Substitutions in a minibinder against a Desulfosarcina DsrE family protein

The target was a DsrE family protein from Desulfosarcina: MKHMLIAVLVLFPSMAWAGNVDDKKALGNLTSLKMVCDVNVGEAKLLLRRLELIDETYSQLIDAGVTPTVVVAFRGGASLFVTQGAKYIDPGDAKTKREIQGWVDQFNQHGFRIEQCAIAAKAQKVDPADFLPAVTVVQNGYISIVAYQARGYALLPMD

The starting design was a 68-residue minibinder: EEPKFDEFDRRVMEEFYEEFVEAMGSSPKNEELFRRFALAYSKGEPFTDDSEDGELIRKAFRKALNRY

Computed backbone of the complex, before any changes:
């Protein structure tokens, strides 16, 4: 009984402040859109927050009646965090790396296309066989970023 | 022993050296740290220095590769 009252009070103030804020002007008459997320952050907690923001954006588009098609393109230092286990991970980042992996699993469940640049892997001496099962290694992540935009995907930089 | 690089690896290490100097400065101690990192890199081996400087050079490397 007490826990339900506390939850109700917390929710009402937040909803009141957000109730008049929307994205209708930018969305216009869109019912769908395509986006490619360029994810190159090599700092664990910042990378985690970027993935959280991708999922929040996805959810808010759905709530607004806009169906998103999403590509997540990992490259740069982010490459180390989408591998199996902790082989490439500083011990102090291990917990955050597991949280990052949880978001990759969530993205896979959403049906996102999840890519990893082979050039970025090579530069960091990452064995391509070590990437998570949901991650597809591609030859050149720059080609992905450019090609998806040429096919009508909007770029979301997540640096 | 001196690190041996192909063209791709040489360019990676050149770009990283600029970031390393900016992050940690150029001193005899830091030049030796970079040399040890470069040697491990040339062999495809992880750089496993557990010190604070080891963590800093690994972080600087990830930042240098932001473009990749």
């Amino acid at each position: 009984m007490k826990h339900m009252l506390i939850a109700v009070l917390v929710l009402f103030p937040s909803m009141a402040w957000a109730g008049n804020v929307d994205d209708k002007k930018a969305l216009g008459n869109l019912t769908s859109l395509k986006m490619v997320c360029d994810v190159n952050v090599g700092e664990a907690k910042l990378l985690l927050r970027r993935l959280e923001l991708i999922d929040e954006t996805y959810s808010q588009l759905i709530d607004a009646g806009v169906t998103p098609t999403v590509v997540v393109a990992f490259r740069g230092g982010a490459s180390l965090f989408v591998t199996q286990g902790a082989k490439y991970i500083d011990p102090g980042d291990a917990k955050t790396k597991r949280e990052i992996q949880g978001w990759v699993d969530q993205f896979n469940q959403h049906g996102f296309r999840i890519e990893q640049c082979a050039i970025a892997a090579k530069a960091q001496k990452v064995d391509p066989a070590d990437f998570l099962p949901a991650v597809t290694v591609v030859q050149n992540g720059y080609i992905s970023i450019v090609a998806y935009q040429a096919r009508g995907y909007a770029l979301l930089p997540m640096d | 022993e001196e690190p041996k690089f192909d063209e791709f690896d040489r360019r990676v290490m050149e770009e990283f050296y600029e970031e390393f100097v900016e992050a940690m400065g150029s001193s005899p101690k830091n030049e030796e740290l970079f040399r040890r990192f470069a040697l491990a890199y040339s062999k495809g081996e992880p750089f496993t220095d557990d010190s604070e400087d080891g963590e800093l050079i690994r972080k600087a490397f990830r930042k240098a590769l932001n473009r990749y």

All structures and effects on binding described here were computed, not measured.

The site included a helical stretch of the target from Ile119 to Gln124, the following Lys125, and several nearby loops. Binder Phe8, Val12, Tyr41, Leu65 and Tyr68 gathered around target Ala123, while binder Phe61 lay against target Gln124. Salt bridges joined binder Asp9 to target Lys125, and binder Arg58 and Arg62 to target Asp90. Near the binder's C terminus, the backbone of Asn66 and Arg67 hydrogen-bonded to a patch formed by target Asn40, Arg75 and Tyr142.

In trial 1, p.Pro46Ile/p.Asn66Met was predicted to favor complex formation over the starting design, and both substitutions were kept. In a binder loop, Pro46 had made no steady contact, whereas Ile46 reached target Tyr88. In helix 3, Met66 gave up the asparagine's side-chain hydrogen bond to target Asn40 but retained the backbone bonds to Asn40 and Arg75. The new hydrophobic contact may have helped, but neither substitution was tested alone.

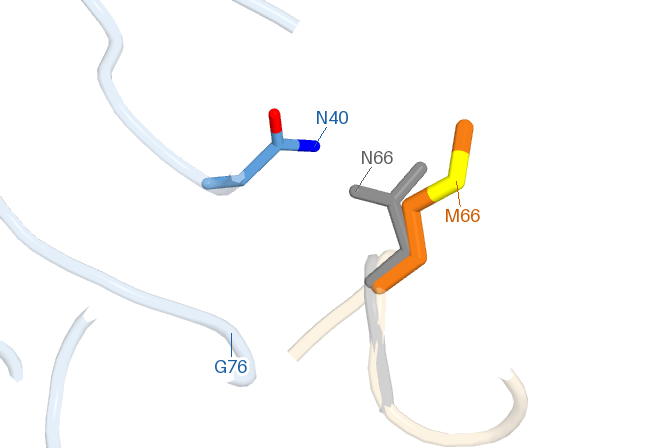
Binder p.Asn66Met, with the old side chain in gray, the new one in orange, and target Asn40 and Gly76 in blue. Only one of the repeated predictions is pictured each time, with dashes for its possible hydrogen bonds; the text goes by what most predictions agree on, which may be fewer bonds.

The binder with p.Leu65Met, in trial 2, was a stronger predicted hit than the best design so far and replaced it. Met65, in helix 3, preserved the leucine's contacts with target Ala123 and Gln124 and added Gly76, although binder Tyr68 lost backbone hydrogen bonds to target Arg75 and Gly76. A longer, unbranched hydrophobic chain may have fitted this space more easily.

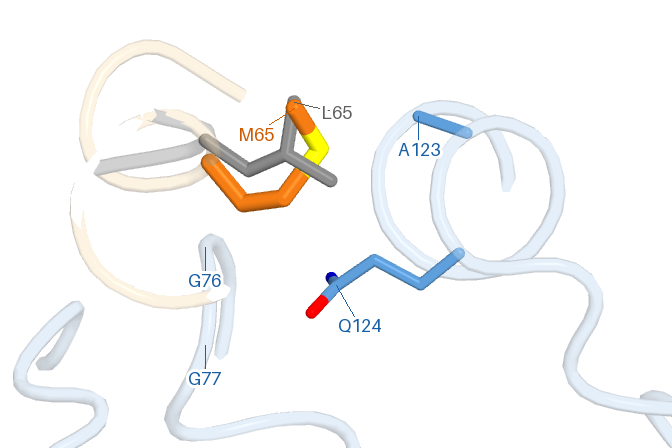
Binder p.Leu65Met with target Gly76, Gly77, Ala123 and Gln124.

When p.Phe61Met/p.Tyr68Leu was made in trial 3, predicted binding was far poorer, and the pair was dropped. In helix 3, Met61 lost the phenylalanine's contact with target Gln124. The terminal Leu68 exchanged the tyrosine's packing against target Ile119, Ala120 and Ala123 for a backbone hydrogen bond to Tyr142, and binder Met66 and Arg67 lost backbone bonds. The aromatic rings probably helped seat this end of the binder, though the trial did not separate their roles.

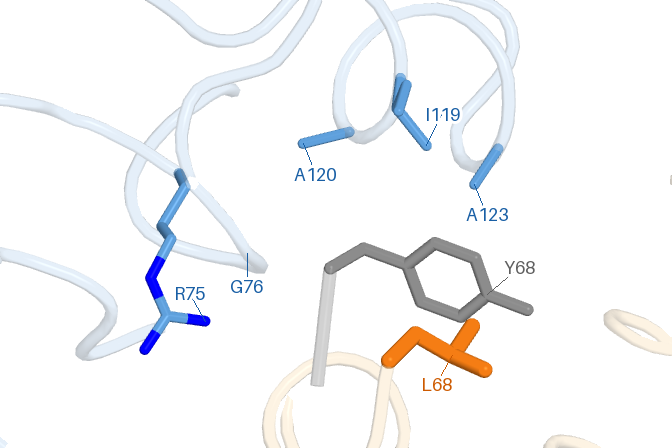
Binder p.Tyr68Leu with target Arg75, Gly76, Ile119, Ala120 and Ala123.

For modelled binding, p.Phe5Leu in trial 4 was beneficial, and it was carried forward. Neither residue, in the binder's N-terminal loop, steadily touched the target. Elsewhere, binder Phe47 settled against target Leu80, Tyr88 and Lys125, while binder Ile46 left Tyr88 and binder Met65 left target Gly76 and Ala123. The benefit was presumably indirect, perhaps arising because the Phe47 ring now covered nonpolar surface.

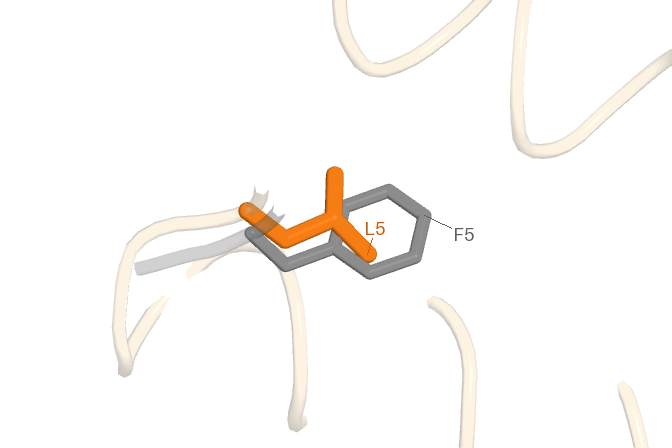
Binder p.Phe5Leu, with no target residue near enough to be drawn.

Trial 5 considered p.Arg67Lys, which worsened predicted binding and was not kept. Lysine preserved the positive charge in the binder's tail and the backbone hydrogen bonds to target Arg75 and Tyr142, so the local contacts did not explain the result. However, binder Phe47 left its patch, Ile46 returned to target Tyr88, and binder Met65 regained target Gly76 and Ala123.

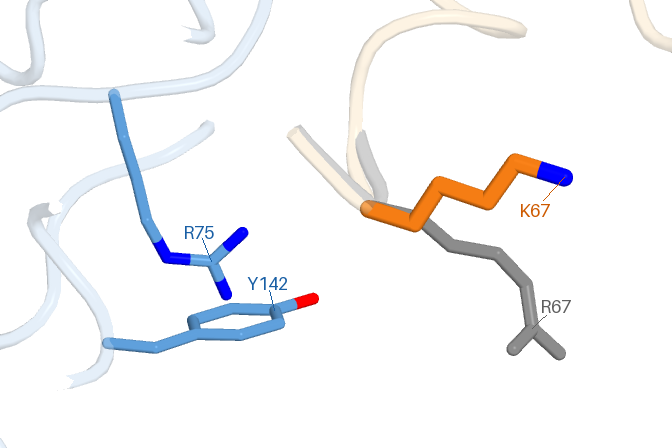
Binder p.Arg67Lys with target Arg75 and Tyr142.

In trial 6, p.Arg67Val rendered the binder less potent in predicted binding and was set aside. The backbone at this position still bonded to target Tyr142 but no longer to Arg75, and binder Phe47 again disengaged. Valine branches close to the backbone and may have restricted the shape of the tail.

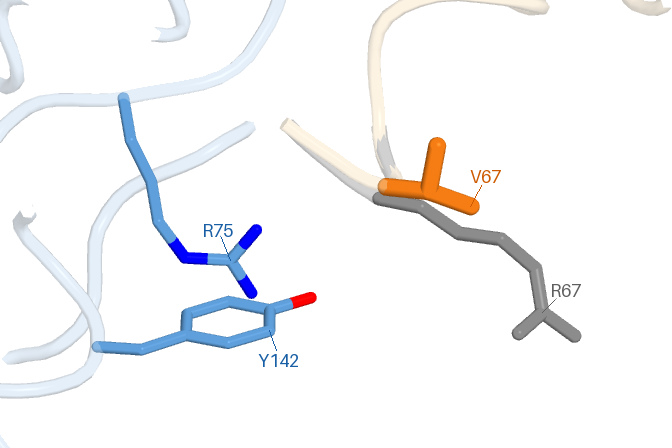
Binder p.Arg67Val with target Arg75 and Tyr142.

In trial 7, p.Val12Leu was predicted to strongly disfavor complex formation and was discarded. Both valine and leucine, in helix 1, rested against target Ala123, so the added bulk won no new partner, and binder Phe47 lost its contacts. With several binder side chains already surrounding that alanine, a larger one may have crowded its neighbors.

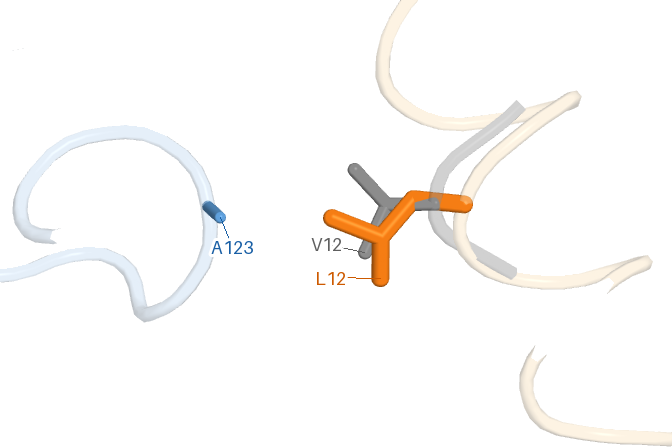
Binder p.Val12Leu with target Ala123.

The binder with p.Lys63Tyr, in trial 8, was a far weaker predicted hit than the best design so far, which stood. Neither side chain at this helix 3 position held a steady target contact. Binder Phe47 came away from its patch, and Met65 regained target Gly76. Removing a positive charge near target Glu43 may have mattered, but no direct contact accounted for so large a loss.

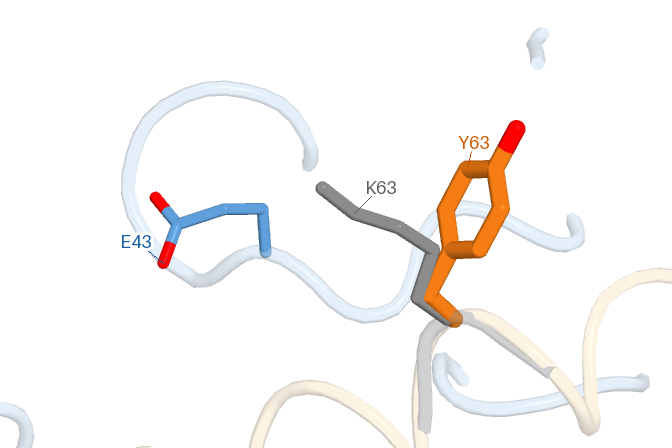
Binder p.Lys63Tyr with target Glu43.

With p.Arg58Phe/p.Arg67Gln made in trial 9, binding was expected to be much poorer, and neither substitution was retained. In helix 3, Phe58 lost the arginine's salt bridge to target Asp90 and found nothing in its place. Gln67 maintained the tail's backbone bonds to target Arg75 and Tyr142, while binder Phe47 disengaged. The broken salt bridge was a plausible cost, but replacing Arg67 alone had already been unfavorable.

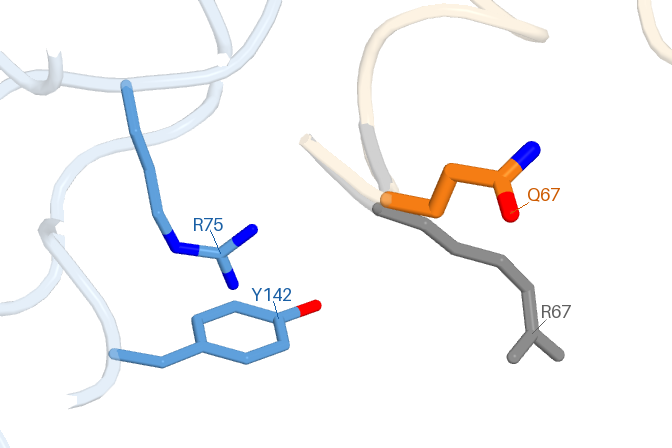
Binder p.Arg67Gln with target Arg75 and Tyr142.

For computed binding, p.Tyr41Phe in trial 10 was highly detrimental, and tyrosine stayed. From helix 2, Tyr41 had hydrogen-bonded to the backbone of target Ala123 and lain against Ala123 and Lys125. Phenylalanine kept only the Lys125 contact, and binder Phe47 also lost its hold. Since the two residues differ by just a hydroxyl, that group probably anchored the ring.

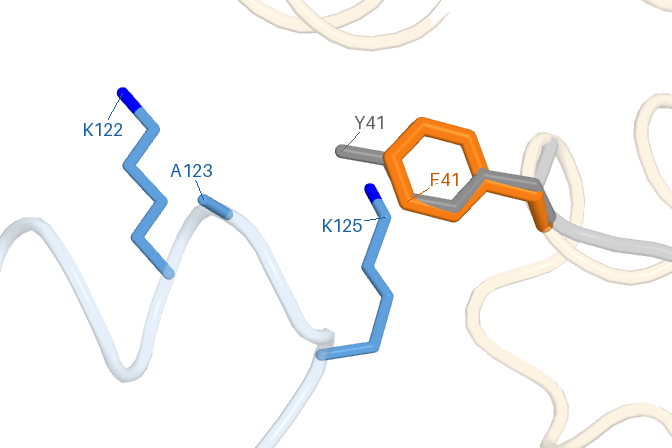
Binder p.Tyr41Phe with target Lys122, Ala123 and Lys125.

Trial 11 considered p.Phe47Tyr/p.Met65Gln, which greatly worsened modelled binding and was dropped. In the binder loop, Tyr47 made none of the phenylalanine's contacts with target Leu80, Tyr88 and Lys125. Binder Gln65 kept target Gln124 and added Gly76, but binder Arg67 lost its backbone bond to target Arg75. Both substitutions put polar groups where nonpolar side chains had packed, and either could have been responsible.

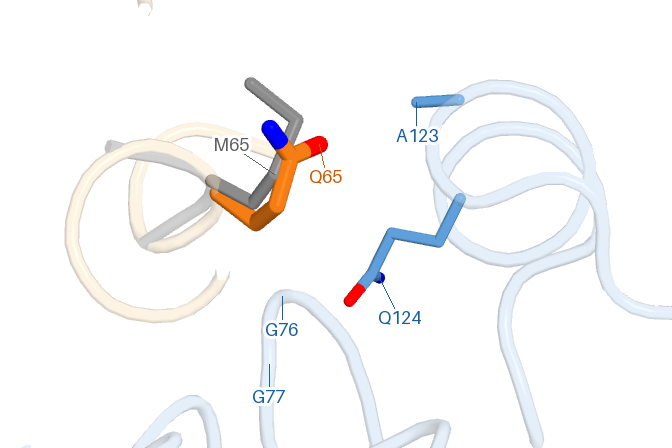
Binder p.Met65Gln with target Gly76, Gly77, Ala123 and Gln124.

In trial 12, p.Phe61Val rendered the binder far less potent in predicted binding and was not adopted. Valine did not reach from helix 3 to target Gln124 as the ring had, and binder Phe47 lost its packing. Methionine had missed the same contact in trial 3, suggesting that this position needed a broad aromatic face as well as hydrophobicity.

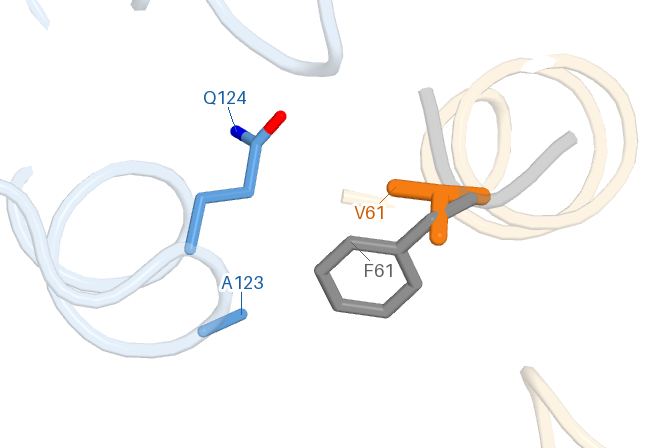
Binder p.Phe61Val with target Ala123 and Gln124.

In trial 13, p.Arg67Glu was computed to heavily disfavor complex formation, so arginine remained. The tail's backbone bonds to target Arg75 and Tyr142 survived, though the contacts of binder Phe47 did not. A negative charge might have seemed suited to the neighborhood of target Arg75, yet no salt bridge formed. Charge reversal may explain why glutamate fared worse than lysine or valine, but charge alone could not explain arginine's advantage over lysine.

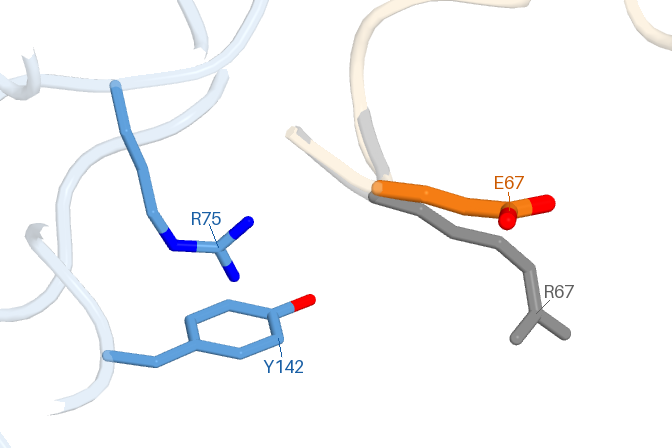
Binder p.Arg67Glu with target Arg75 and Tyr142.

The binder with p.Gly44Asn, in trial 14, was a predicted hit comparable to the best design so far, which was left unchanged. In the loop after helix 2, glycine had only grazed target Lys125, whereas asparagine lay against it, and the other contacts held. The extra contact may have added little because binder Asp9, Tyr41 and Phe47 already engaged that lysine.

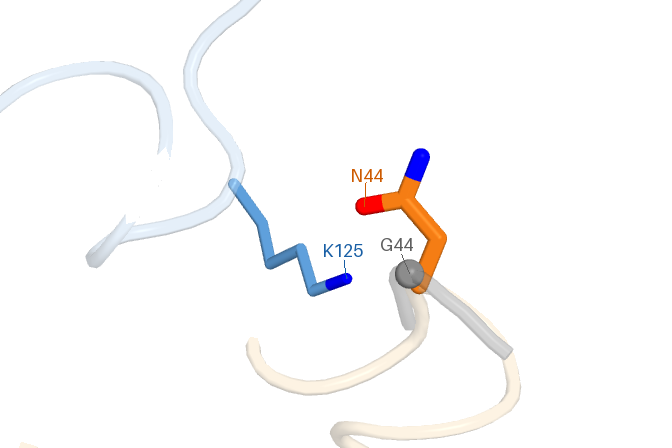
Binder p.Gly44Asn with target Lys125.

When p.Glu55Asn was made in trial 15, modelled binding was far poorer, and glutamate was retained. Glu55, in helix 3, had rested against target Asp90 despite their like charges. The shorter, neutral asparagine removed that apparent repulsion but scarcely reached Asp90, and binder Phe47 disengaged. Glutamate may have helped position nearby binder Arg58, although the contacts did not establish this.

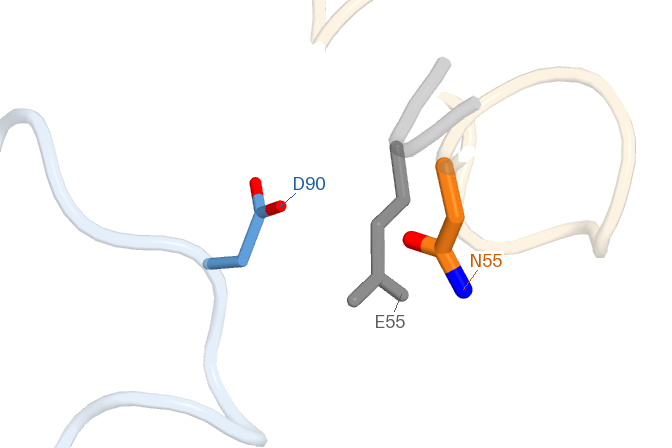
Binder p.Glu55Asn with target Asp90.

For predicted binding, p.Phe8Met in trial 16 was strongly detrimental and was discarded. From helix 1, Phe8 had spanned target Ile119, Lys122 and Ala123. Methionine kept the latter two but lost Ile119, and binder Phe47 left its patch. A narrow, flexible chain probably covered this face of the target helix less well than a flat ring.

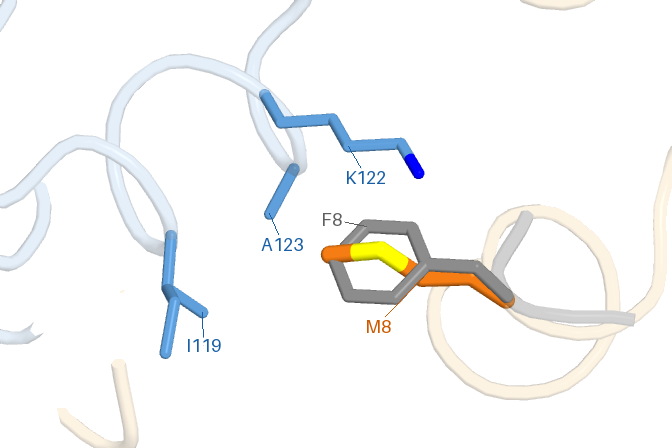
Binder p.Phe8Met with target Ile119, Lys122 and Ala123.

Trial 17 considered p.Arg62His/p.Arg67Lys, which sharply worsened computed binding and was not kept. From helix 3, Arg62 had formed salt bridges with target Asp90 and Asp93, hydrogen-bonded to the Gly42 backbone, and lain along Gly42 and Leu80. Histidine, shorter and mostly uncharged, only brushed Gly42 and Leu80. Binder Lys67 preserved the tail's backbone bonds, and Phe47 disengaged. Because p.Arg67Lys alone had cost less, the loss of Arg62 probably deepened the decline.

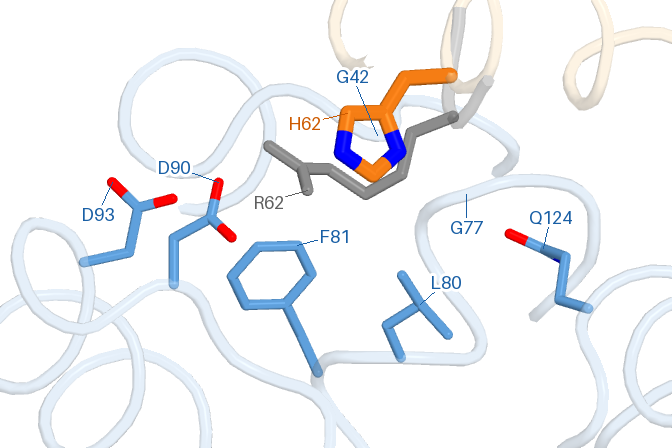
Binder p.Arg62His with target Gly42, Gly77, Leu80, Phe81, Asp90, Asp93 and Gln124.

The best design overall came from trial 4 and carried p.Phe5Leu/p.Pro46Ile/p.Leu65Met/p.Asn66Met. It was predicted to bind far better than the starting design, and its interface was modelled with confidence.

Its sequence was: EEPKLDEFDRRVMEEFYEEFVEAMGSSPKNEELFRRFALAYSKGEIFTDDSEDGELIRKAFRKAMMRY

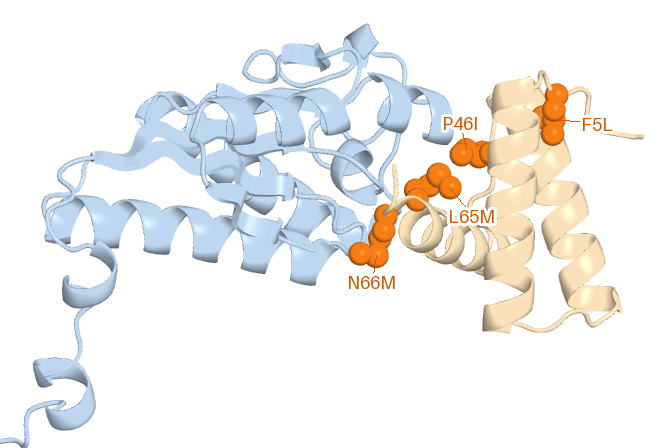
The final complex, with the target in pale blue, the binder in pale orange, and side chains that differ from the start as orange spheres.

The predictions favored a binder that fitted aromatic side chains around the target stretch from Ile119 to Lys125. On the binder, that meant phenylalanine at positions 8 and 61, tyrosine with its hydrogen-bonding hydroxyl at 41, and probably tyrosine at 68, which was changed only in a pair. Beside these rings, valine was preferred to leucine at 12, and methionine to leucine at 65. Leucine at 5 helped without direct contact, and Ile46 and Met66 were favored together. Binder Phe47 covered target Leu80, Tyr88 and Lys125 in the best design, and every poorer variant of that design lost this packing. Because even distant substitutions disturbed it, it may have been a sign of good fit as much as a cause.

Among the binder's polar residues, the predictions favored Arg62 facing target Asp90 and Asp93, probably supported by binder Arg58, along with Glu55 and a tail whose backbone could bond to target Asn40, Arg75 and Tyr142. Arginine was preferred at binder position 67 even though its steady contacts ran through the backbone. The changes to avoid, by these predictions, were replacing the interface rings with aliphatic chains, enlarging Val12, removing the Tyr41 hydroxyl, and treating Glu55, Lys63 or Arg67 as expendable because their side chains looked idle or poorly matched.